# Nanobody mutations at the surface of a PqqD family protein

Target, a bacterial PqqD family protein: MLMLSSTVSIKHEEENYMLFDNSNGNIYKINEVSHKILSLCDGENSNENIILSLTNEFDVAKADVKKDFNDLIKILLNKQYIYDNDN

Starting nanobody: QVQLQESGGGLVQAGGSLRLSCAASGRSFSLYVMGWFRQAPGKEREFVTAIGFDGSSTNYADSVKGRFTISRDNAKNTAYLQMNSLKPEDTAVYYCAGSSFEGSTDAEDYEYWGQGTQVTVSS

The two are predicted to dock like this:
């Protein structure tokens, strides 16, 4: 199950969503969907549960949500912002 | 899923202007940073410019600053690149790209890509 890396922090203030890479000091503004995905990367949600949560919260077809989710987690895994917890 | 399609490329004389468009379909366009990258023959793909989710933030490569202007119309799901004072070294395939991350110039941070449109600037 997906876990947020200990070097990454996410924050929501008003209409702004932020990702902090504490390993290098980089700060990114991210969209609401990405913030929601990262907030569910706690080692207790399956990928399917995350996709279902996004489908329920946002007015987007499940097939499109699944595609967007898979594309984003590839980037996040490559940057080591998330990792797969084998437990 | 988001699909991106570039248009507006072509042949133009040095000093001339072109306007590229990037039309998005299938998803909410306003959720994404829109960027332009280019790749000249024999060179690596390079960042040209990007515009933030709501259009309030822009970033330009030094080589195009002052000559190129990025904009977006979220109601039309379209991003634009106005290219003025074109030079032969601007000759490249121009790619539109979309990202969930505002502030990055790395191609690896862009999730969605168009097919590219050729811009050729003759001397």
């Amino acid at each position: 199950m997906l876990m947020l890396s200990s070097t990454v922090s996410i924050k929501h203030e008003e209409e702004n969503y932020m990702l902090f890479d504490n390993s290098n000091g980089n700060i990114y503004k991210i969209n609401e969907v990405s913030h929601k995905i990262l907030s569910l990367c706690d080692g207790e949600n399956s990928n399917e549960n995350i996709i279902l949560s996004l489908t329920n919260e946002f007015d987007v077809a499940k097939a499109d949500v699944k595609k967007d989710f898979n594309d984003l987690i590839k980037i996040l895994l490559n940057k080591q912002y998330i990792y797969d917890n084998d437990n | 899923q988001v699909q991106l399609q570039e248009s507006g490329g072509g042949l133009v004389q040095a000093g001339g202007s072109l306007r590229l468009s990037c039309a998005a379909s299938g998803r909410s366009f306003s959720l994404y940073v829109m960027g332009w990258f280019r790749q000249a023959p024999g060179k690596e793909r390079e960042f040209v410019t990007a515009i933030g989710f709501d259009g309030s933030s822009t970033n330009y490569a030094d080589s195009v600053k002052g000559r190129f202007t990025i904009s977006r119309d979220n109601a039309k799901n379209t991003a634009y690149l106005q290219m003025n004072s074109l030079k032969p070294e601007d000759t490249a395939v121009y790619y539109c790209a979309g990202s969930s991350f505002e502030g990055s110039t790395d191609a690896e941070d862009y999730e969605y890509w168009g097919q590219g449109t050729q811009v050729t600037v003759s001397s």

The target site combines a helical stretch from D64 to K79, strand residues L19 and I27 to K29, and loop residues I30 and N31. All structures and binding outcomes here come from computer modelling, with none measured experimentally. Numbering is sequential along each chain and follows no antibody scheme. Each step mutates the nanobody and is compared with the baseline, the best design so far.

## Step 1

S56->I alters a CDR2 residue without steady contact, and E108->S a CDR3 residue grazing target I75 and N78. The pair is predicted to be tolerated, and the baseline stays. I56 remains uninvolved and S108 only brushes I75, suggesting both positions are peripheral.

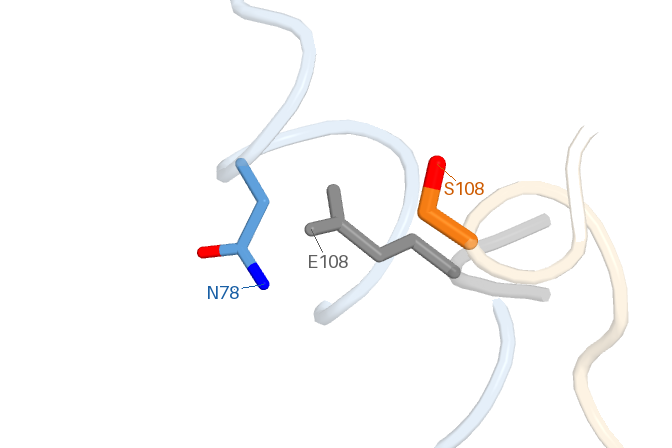
E108->S near target N78, with the old side chain gray, the new one orange and target residues blue. Each close-up shows one of several predicted models, with close polar atoms joined by dashes; the text goes by what most predictions agree on, which may be fewer bonds.

## Step 2

In CDR3, F101->H replaces a ring resting on target Y28, I30, L72 and L76, while Y112->F removes a hydrogen bond to target D68. The modelled interface deteriorates sharply, leaving no reliable pose. A polar ring may suit that hydrophobic patch poorly, though the lost hydroxyl could also matter.

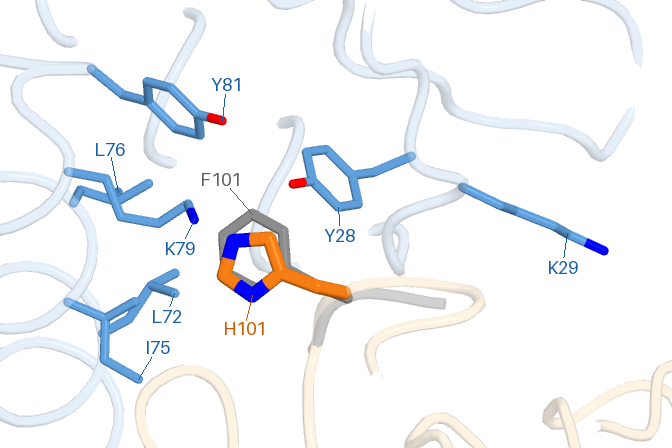
F101->H, overlaid on the baseline pose, near target Y28, L72 and L76.

## Step 3

F29->H changes a CDR1 residue without steady contact, and F101->L replaces the ring on the hydrophobic patch. The modelled interface improves, and this becomes the baseline. H29 finds no partner, L101 lies against target Y28 and K79, and nanobody Y112 gains packing on target D71, although S100 loses its hydrogen bond to target S34. Leucine may let the loop settle better, but neither mutation is isolated.

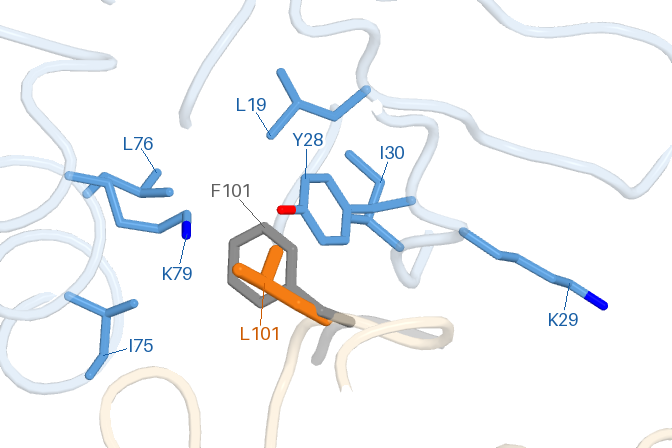
F101->L among target Y28, I30, L76 and K79.

## Step 4

F53->I removes a CDR2 ring covering target K29, I30 and N31, and E111->D shortens a CDR3 residue lying on target D71 and I75. The pair is computed to be highly unfavorable, with no dependable pose. Both may sacrifice packing, and aspartate could hold its charge awkwardly near D71.

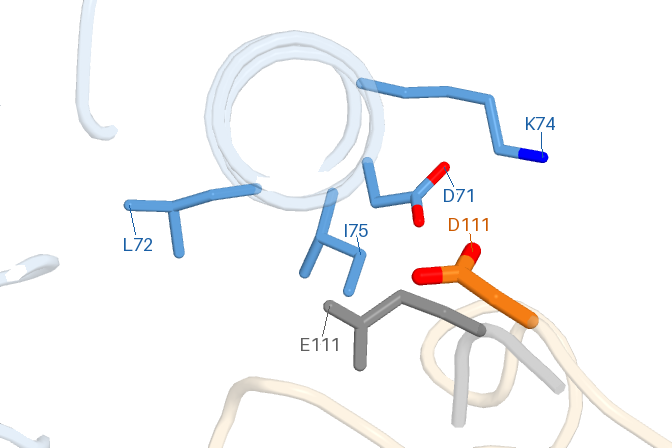
E111->D beside target D71 and I75.

## Step 5

L101->F restores the ring where leucine touches target Y28 and K79. E102->D shortens a residue bonded backbone to backbone with target K29, and E108->S trims one skimming I75. The set is predicted to be very damaging. F101 reaches more hydrophobic residues and D102 keeps the bond, but nanobody S104 leaves target Y28, possibly reflecting a displaced loop.

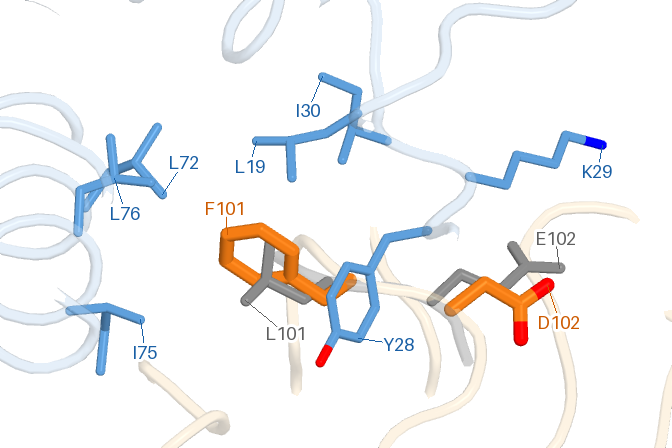
L101->F and E102->D near target Y28, K29 and L72.

## Step 6

E102->K reverses the charge against target K29, and Y112->W replaces a ring that packs and hydrogen-bonds with target D71. The modelled interface deteriorates severely, and no pose is trustworthy. Repulsion between lysines or the bulk of tryptophan could be responsible.

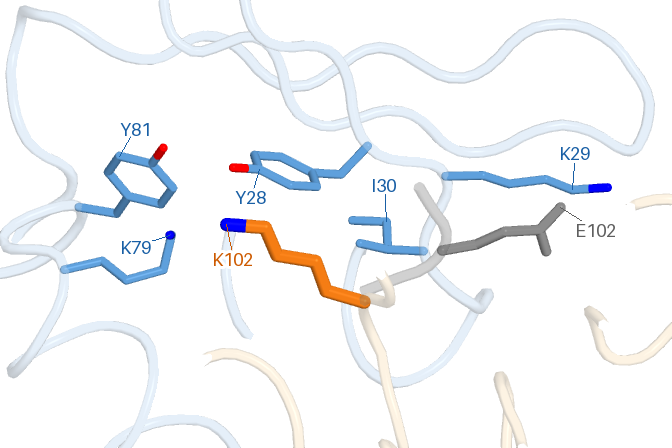
E102->K, overlaid on the baseline pose, near target Y28 and K29.

## Step 7

L101->F and E102->D return without the change at 108, altering the residues on target Y28, K79 and K29. The outcome is again computed to be strongly unfavorable. Nanobody S100 regains its bond to target S34, but S104 and Y112 lose packing on target Y28 and D71. Step 5's loss therefore does not require E108->S.

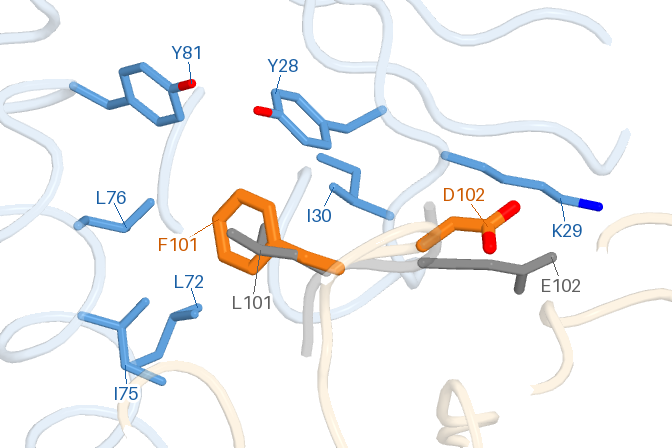
L101->F and E102->D near target K29, I30 and L76.

## Step 8

L101->W puts a larger ring at the Y28 and K79 contact, accompanied by E102->D beside target K29. This is predicted to be severely damaging, with no settled pose. Tryptophan may be too bulky here.

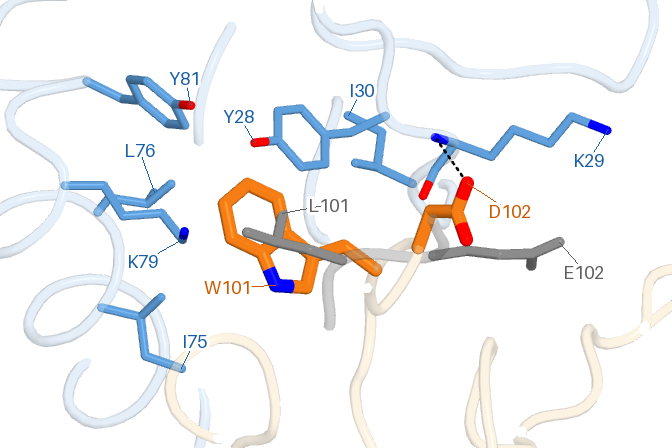
L101->W and E102->D near target Y28, K29 and K79.

## Step 9

S56->R adds charge at a noncontacting CDR2 position, while L101->F again replaces the leucine on target Y28 and K79. The modelled interface deteriorates greatly, without a credible pose. Every aromatic replacement of L101 has fared badly, which suggests a preference for leucine, although each had companion mutations.

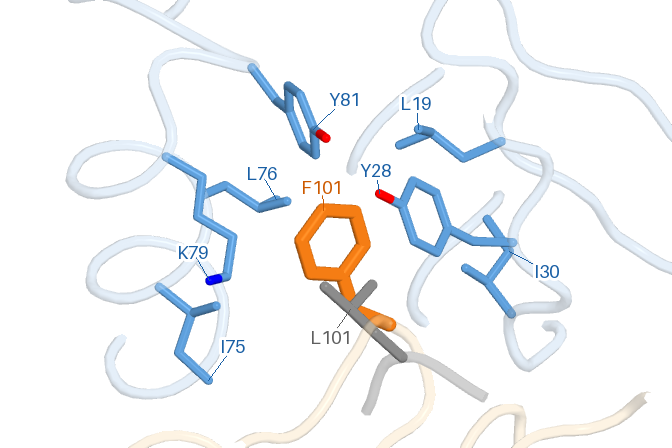
L101->F among target Y28, I75 and L76.

## Step 10

Y32->F removes the hydroxyl from a CDR1 residue hydrogen-bonded to target D68, and E111->L removes the charge lying on target D71 and I75. The pair is predicted to be advantageous and is carried forward as the baseline.

The pose shifts. F32 covers target K29, I30 and N31 as nanobody F53 withdraws, H29 bonds to target D68, and L101 gains I75. L111 keeps both neighbors, plausibly suiting I75 while relieving repulsion from D71. The two contributions cannot be separated.

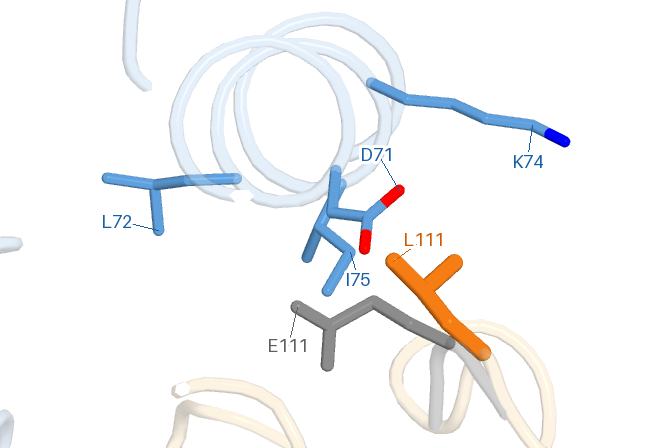
E111->L against target D71 and I75.

## Step 11

S28->R changes a CDR1 residue grazing target K67, D68 and D71. E102->R alters the partner of target K29, and E108->Y replaces a hydrogen-bond partner of N78. The combination is computed to be highly unfavorable and yields no reliable pose. As in step 6, positive charge beside K29 is a possible cause.

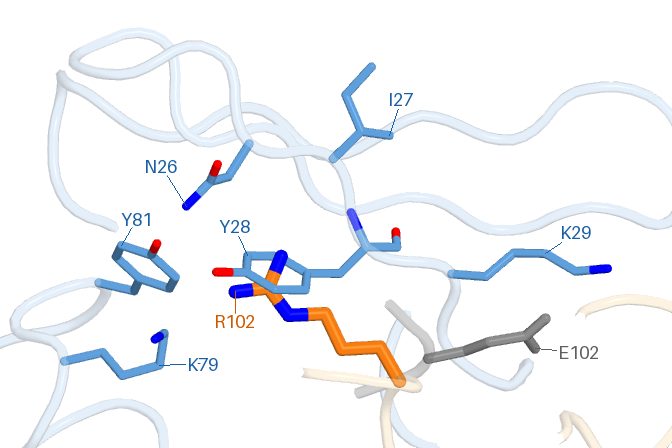
E102->R, overlaid on the baseline pose, near target Y28 and K29.

## Step 12

D54->M changes a CDR2 residue just reaching target K29. L101->A truncates the contact with target Y28, I75, L76 and K79, and L111->P replaces that with D71 and I75. The modelled interface deteriorates drastically, with no convincing pose. Lost hydrophobic packing and a proline-constrained backbone are plausible reasons.

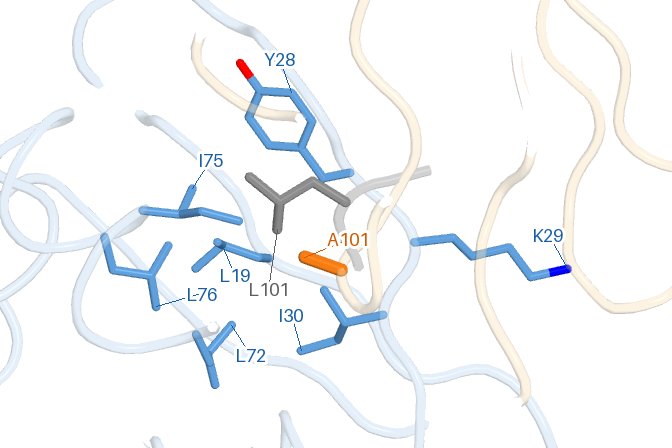
L101->A, overlaid on the baseline pose, near target Y28, I75 and L76.

## Step 13

L31->K in CDR1 and F53->D in CDR2 charge two positions now lacking steady contact. The pair is predicted to be damaging. K31 finds no partner and D53 brushes target N31, while nanobody H29 loses target D68 and F32 loses I30. The original residues may support the loops indirectly.

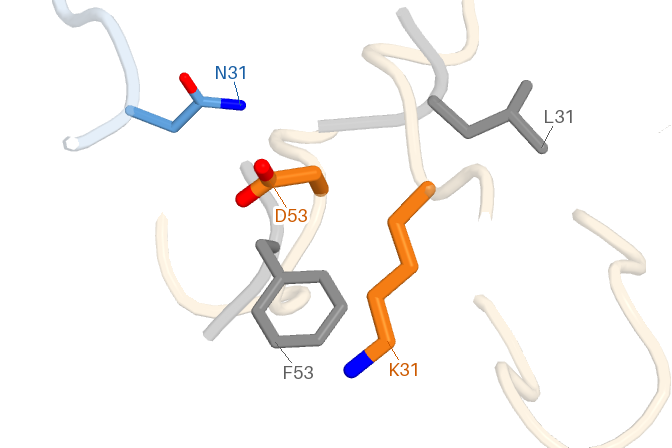
F53->D and L31->K near target N31.

## Step 14

H29->Q alters a hydrogen-bond partner of target D68. In CDR3, D109->I removes a salt bridge to target K79, and Y112->E replaces a ring bonded to K67 and D71. The result is computed to be unfavorable. Q29 bonds to target S34 instead, and nanobody E108 takes up the K79 bridge. E112, however, sits close to target D71, where like charges probably repel.

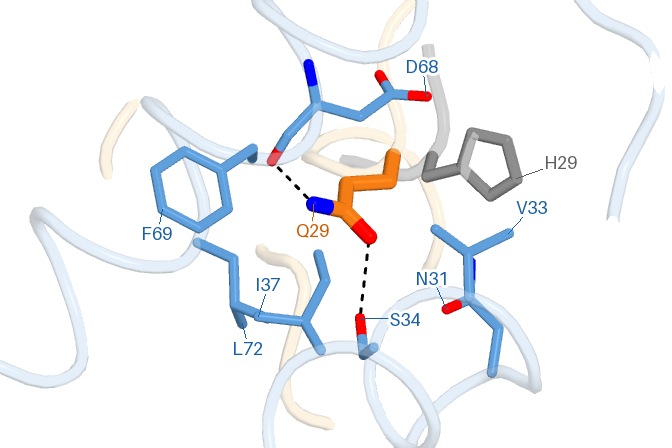
H29->Q near target S34 and D68.

## Step 15

S28->T modifies the residue skimming target K67, D68 and D71, and E108->S shortens the one bonded to N78. Both together are predicted to be tolerated, leaving the baseline in place. T28 has no steady contact, S108 only grazes N78, and nanobody H29 and L101 lose some packing. The N78 bond appears dispensable.

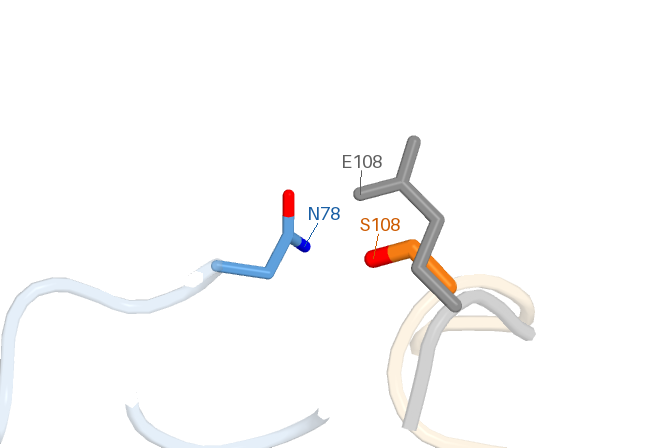
E108->S beside target N78.

## Step 16

S28->K changes that same marginal residue, H29->L removes hydrogen bonding to target D68, and S100->I enlarges a CDR3 residue lightly touching target L72, I75 and their surroundings. The modelled interface deteriorates. In a shifted pose, I100 packs against L72 and I75, but K28 and L29 lack contacts and nanobody F32 yields target I30 and N31 to F53. The added packing apparently fails to offset the losses.

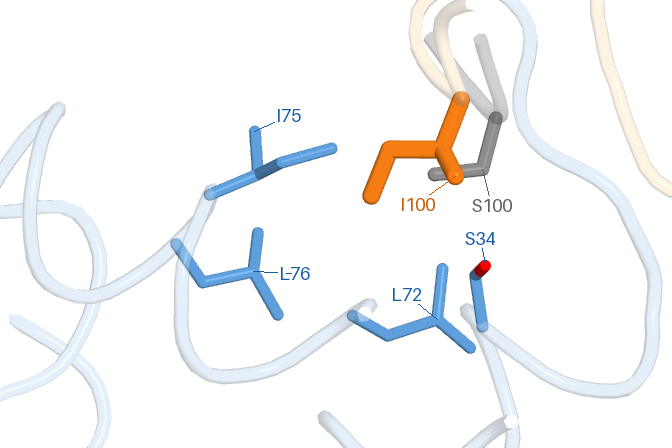
S100->I near target L72 and I75.

## Step 17

E102->D shortens the partner of target K29, and T105->S trims a noncontacting CDR3 residue. The pair is computed to be neutral, so the baseline stands. D102 preserves the backbone bond and packing, and S105 stays uninvolved. This points toward the aromatics at 101 in steps 5, 7 and 8, though the baseline there differed.

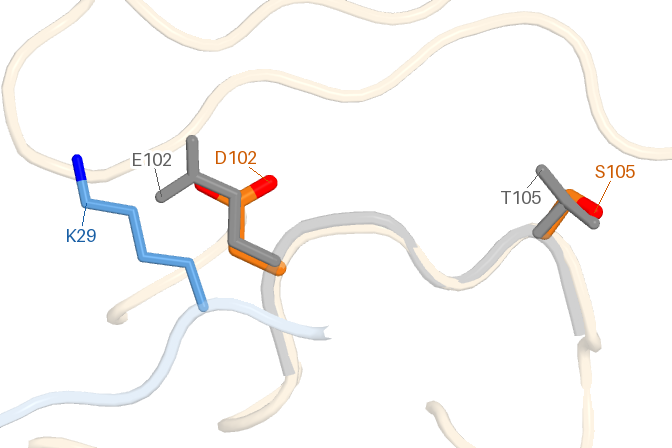
E102->D and T105->S, with target K29.

## Step 18

S28->T alters the residue grazing target K67, D68 and D71, S99->A a noncontacting CDR3 residue, and E102->D the partner of K29. The set is predicted to be advantageous and becomes the baseline. T28 and A99 make no steady contact, D102 retains K29, and a few contacts elsewhere disappear, so contacts do not explain the gain. Only S99->A is absent from the neutral steps, but it is never tested alone.

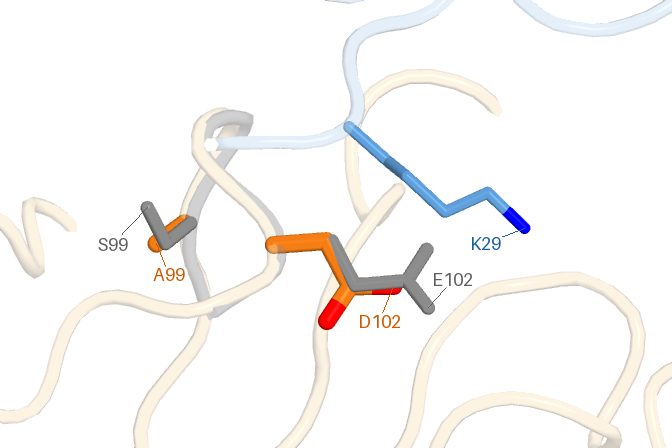
E102->D and S99->A, with target K29.

## Final design

The best design comes from step 18 and carries S28->T, F29->H, Y32->F, S99->A, F101->L, E102->D and E111->L. Its modelled interface is confident and much better than the starting one.

Final nanobody: QVQLQESGGGLVQAGGSLRLSCAASGRTHSLFVMGWFRQAPGKEREFVTAIGFDGSSTNYADSVKGRFTISRDNAKNTAYLQMNSLKPEDTAVYYCAGASLDGSTDAEDYLYWGQGTQVTVSS

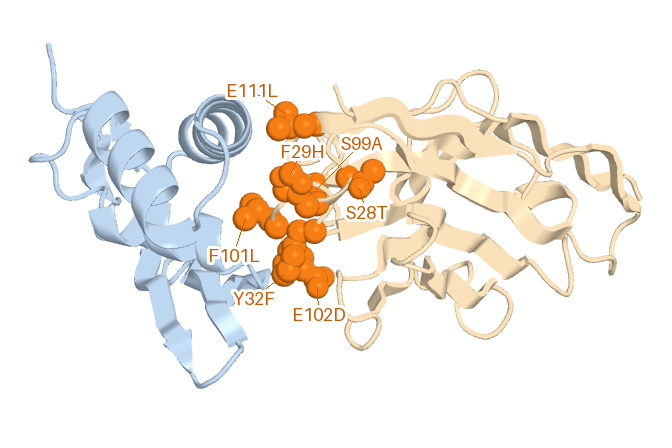
The final complex, with the target pale blue, the nanobody pale orange and side chains that differ from the start as orange spheres.

## What the target prefers

The predictions favor a hydrophobic center: nanobody L101 on target Y28, L76 and K79, L111 on D71 and I75, and F32 across K29 to N31. Position 102 pairs with the backbone of target K29 and accepts either acidic residue in the later pose. Around this center, nanobody D54 forms a salt bridge with target K29, D106 and D109 with K79, and R27 with D68, while Y112 packs and hydrogen-bonds with D71.

The predictions disfavor aromatics or alanine in place of L101, positive charge at 102, aspartate or proline at 111, replacement of Y112 and paired charges at 31 and 53. These cautions are inferences, since every step combines mutations.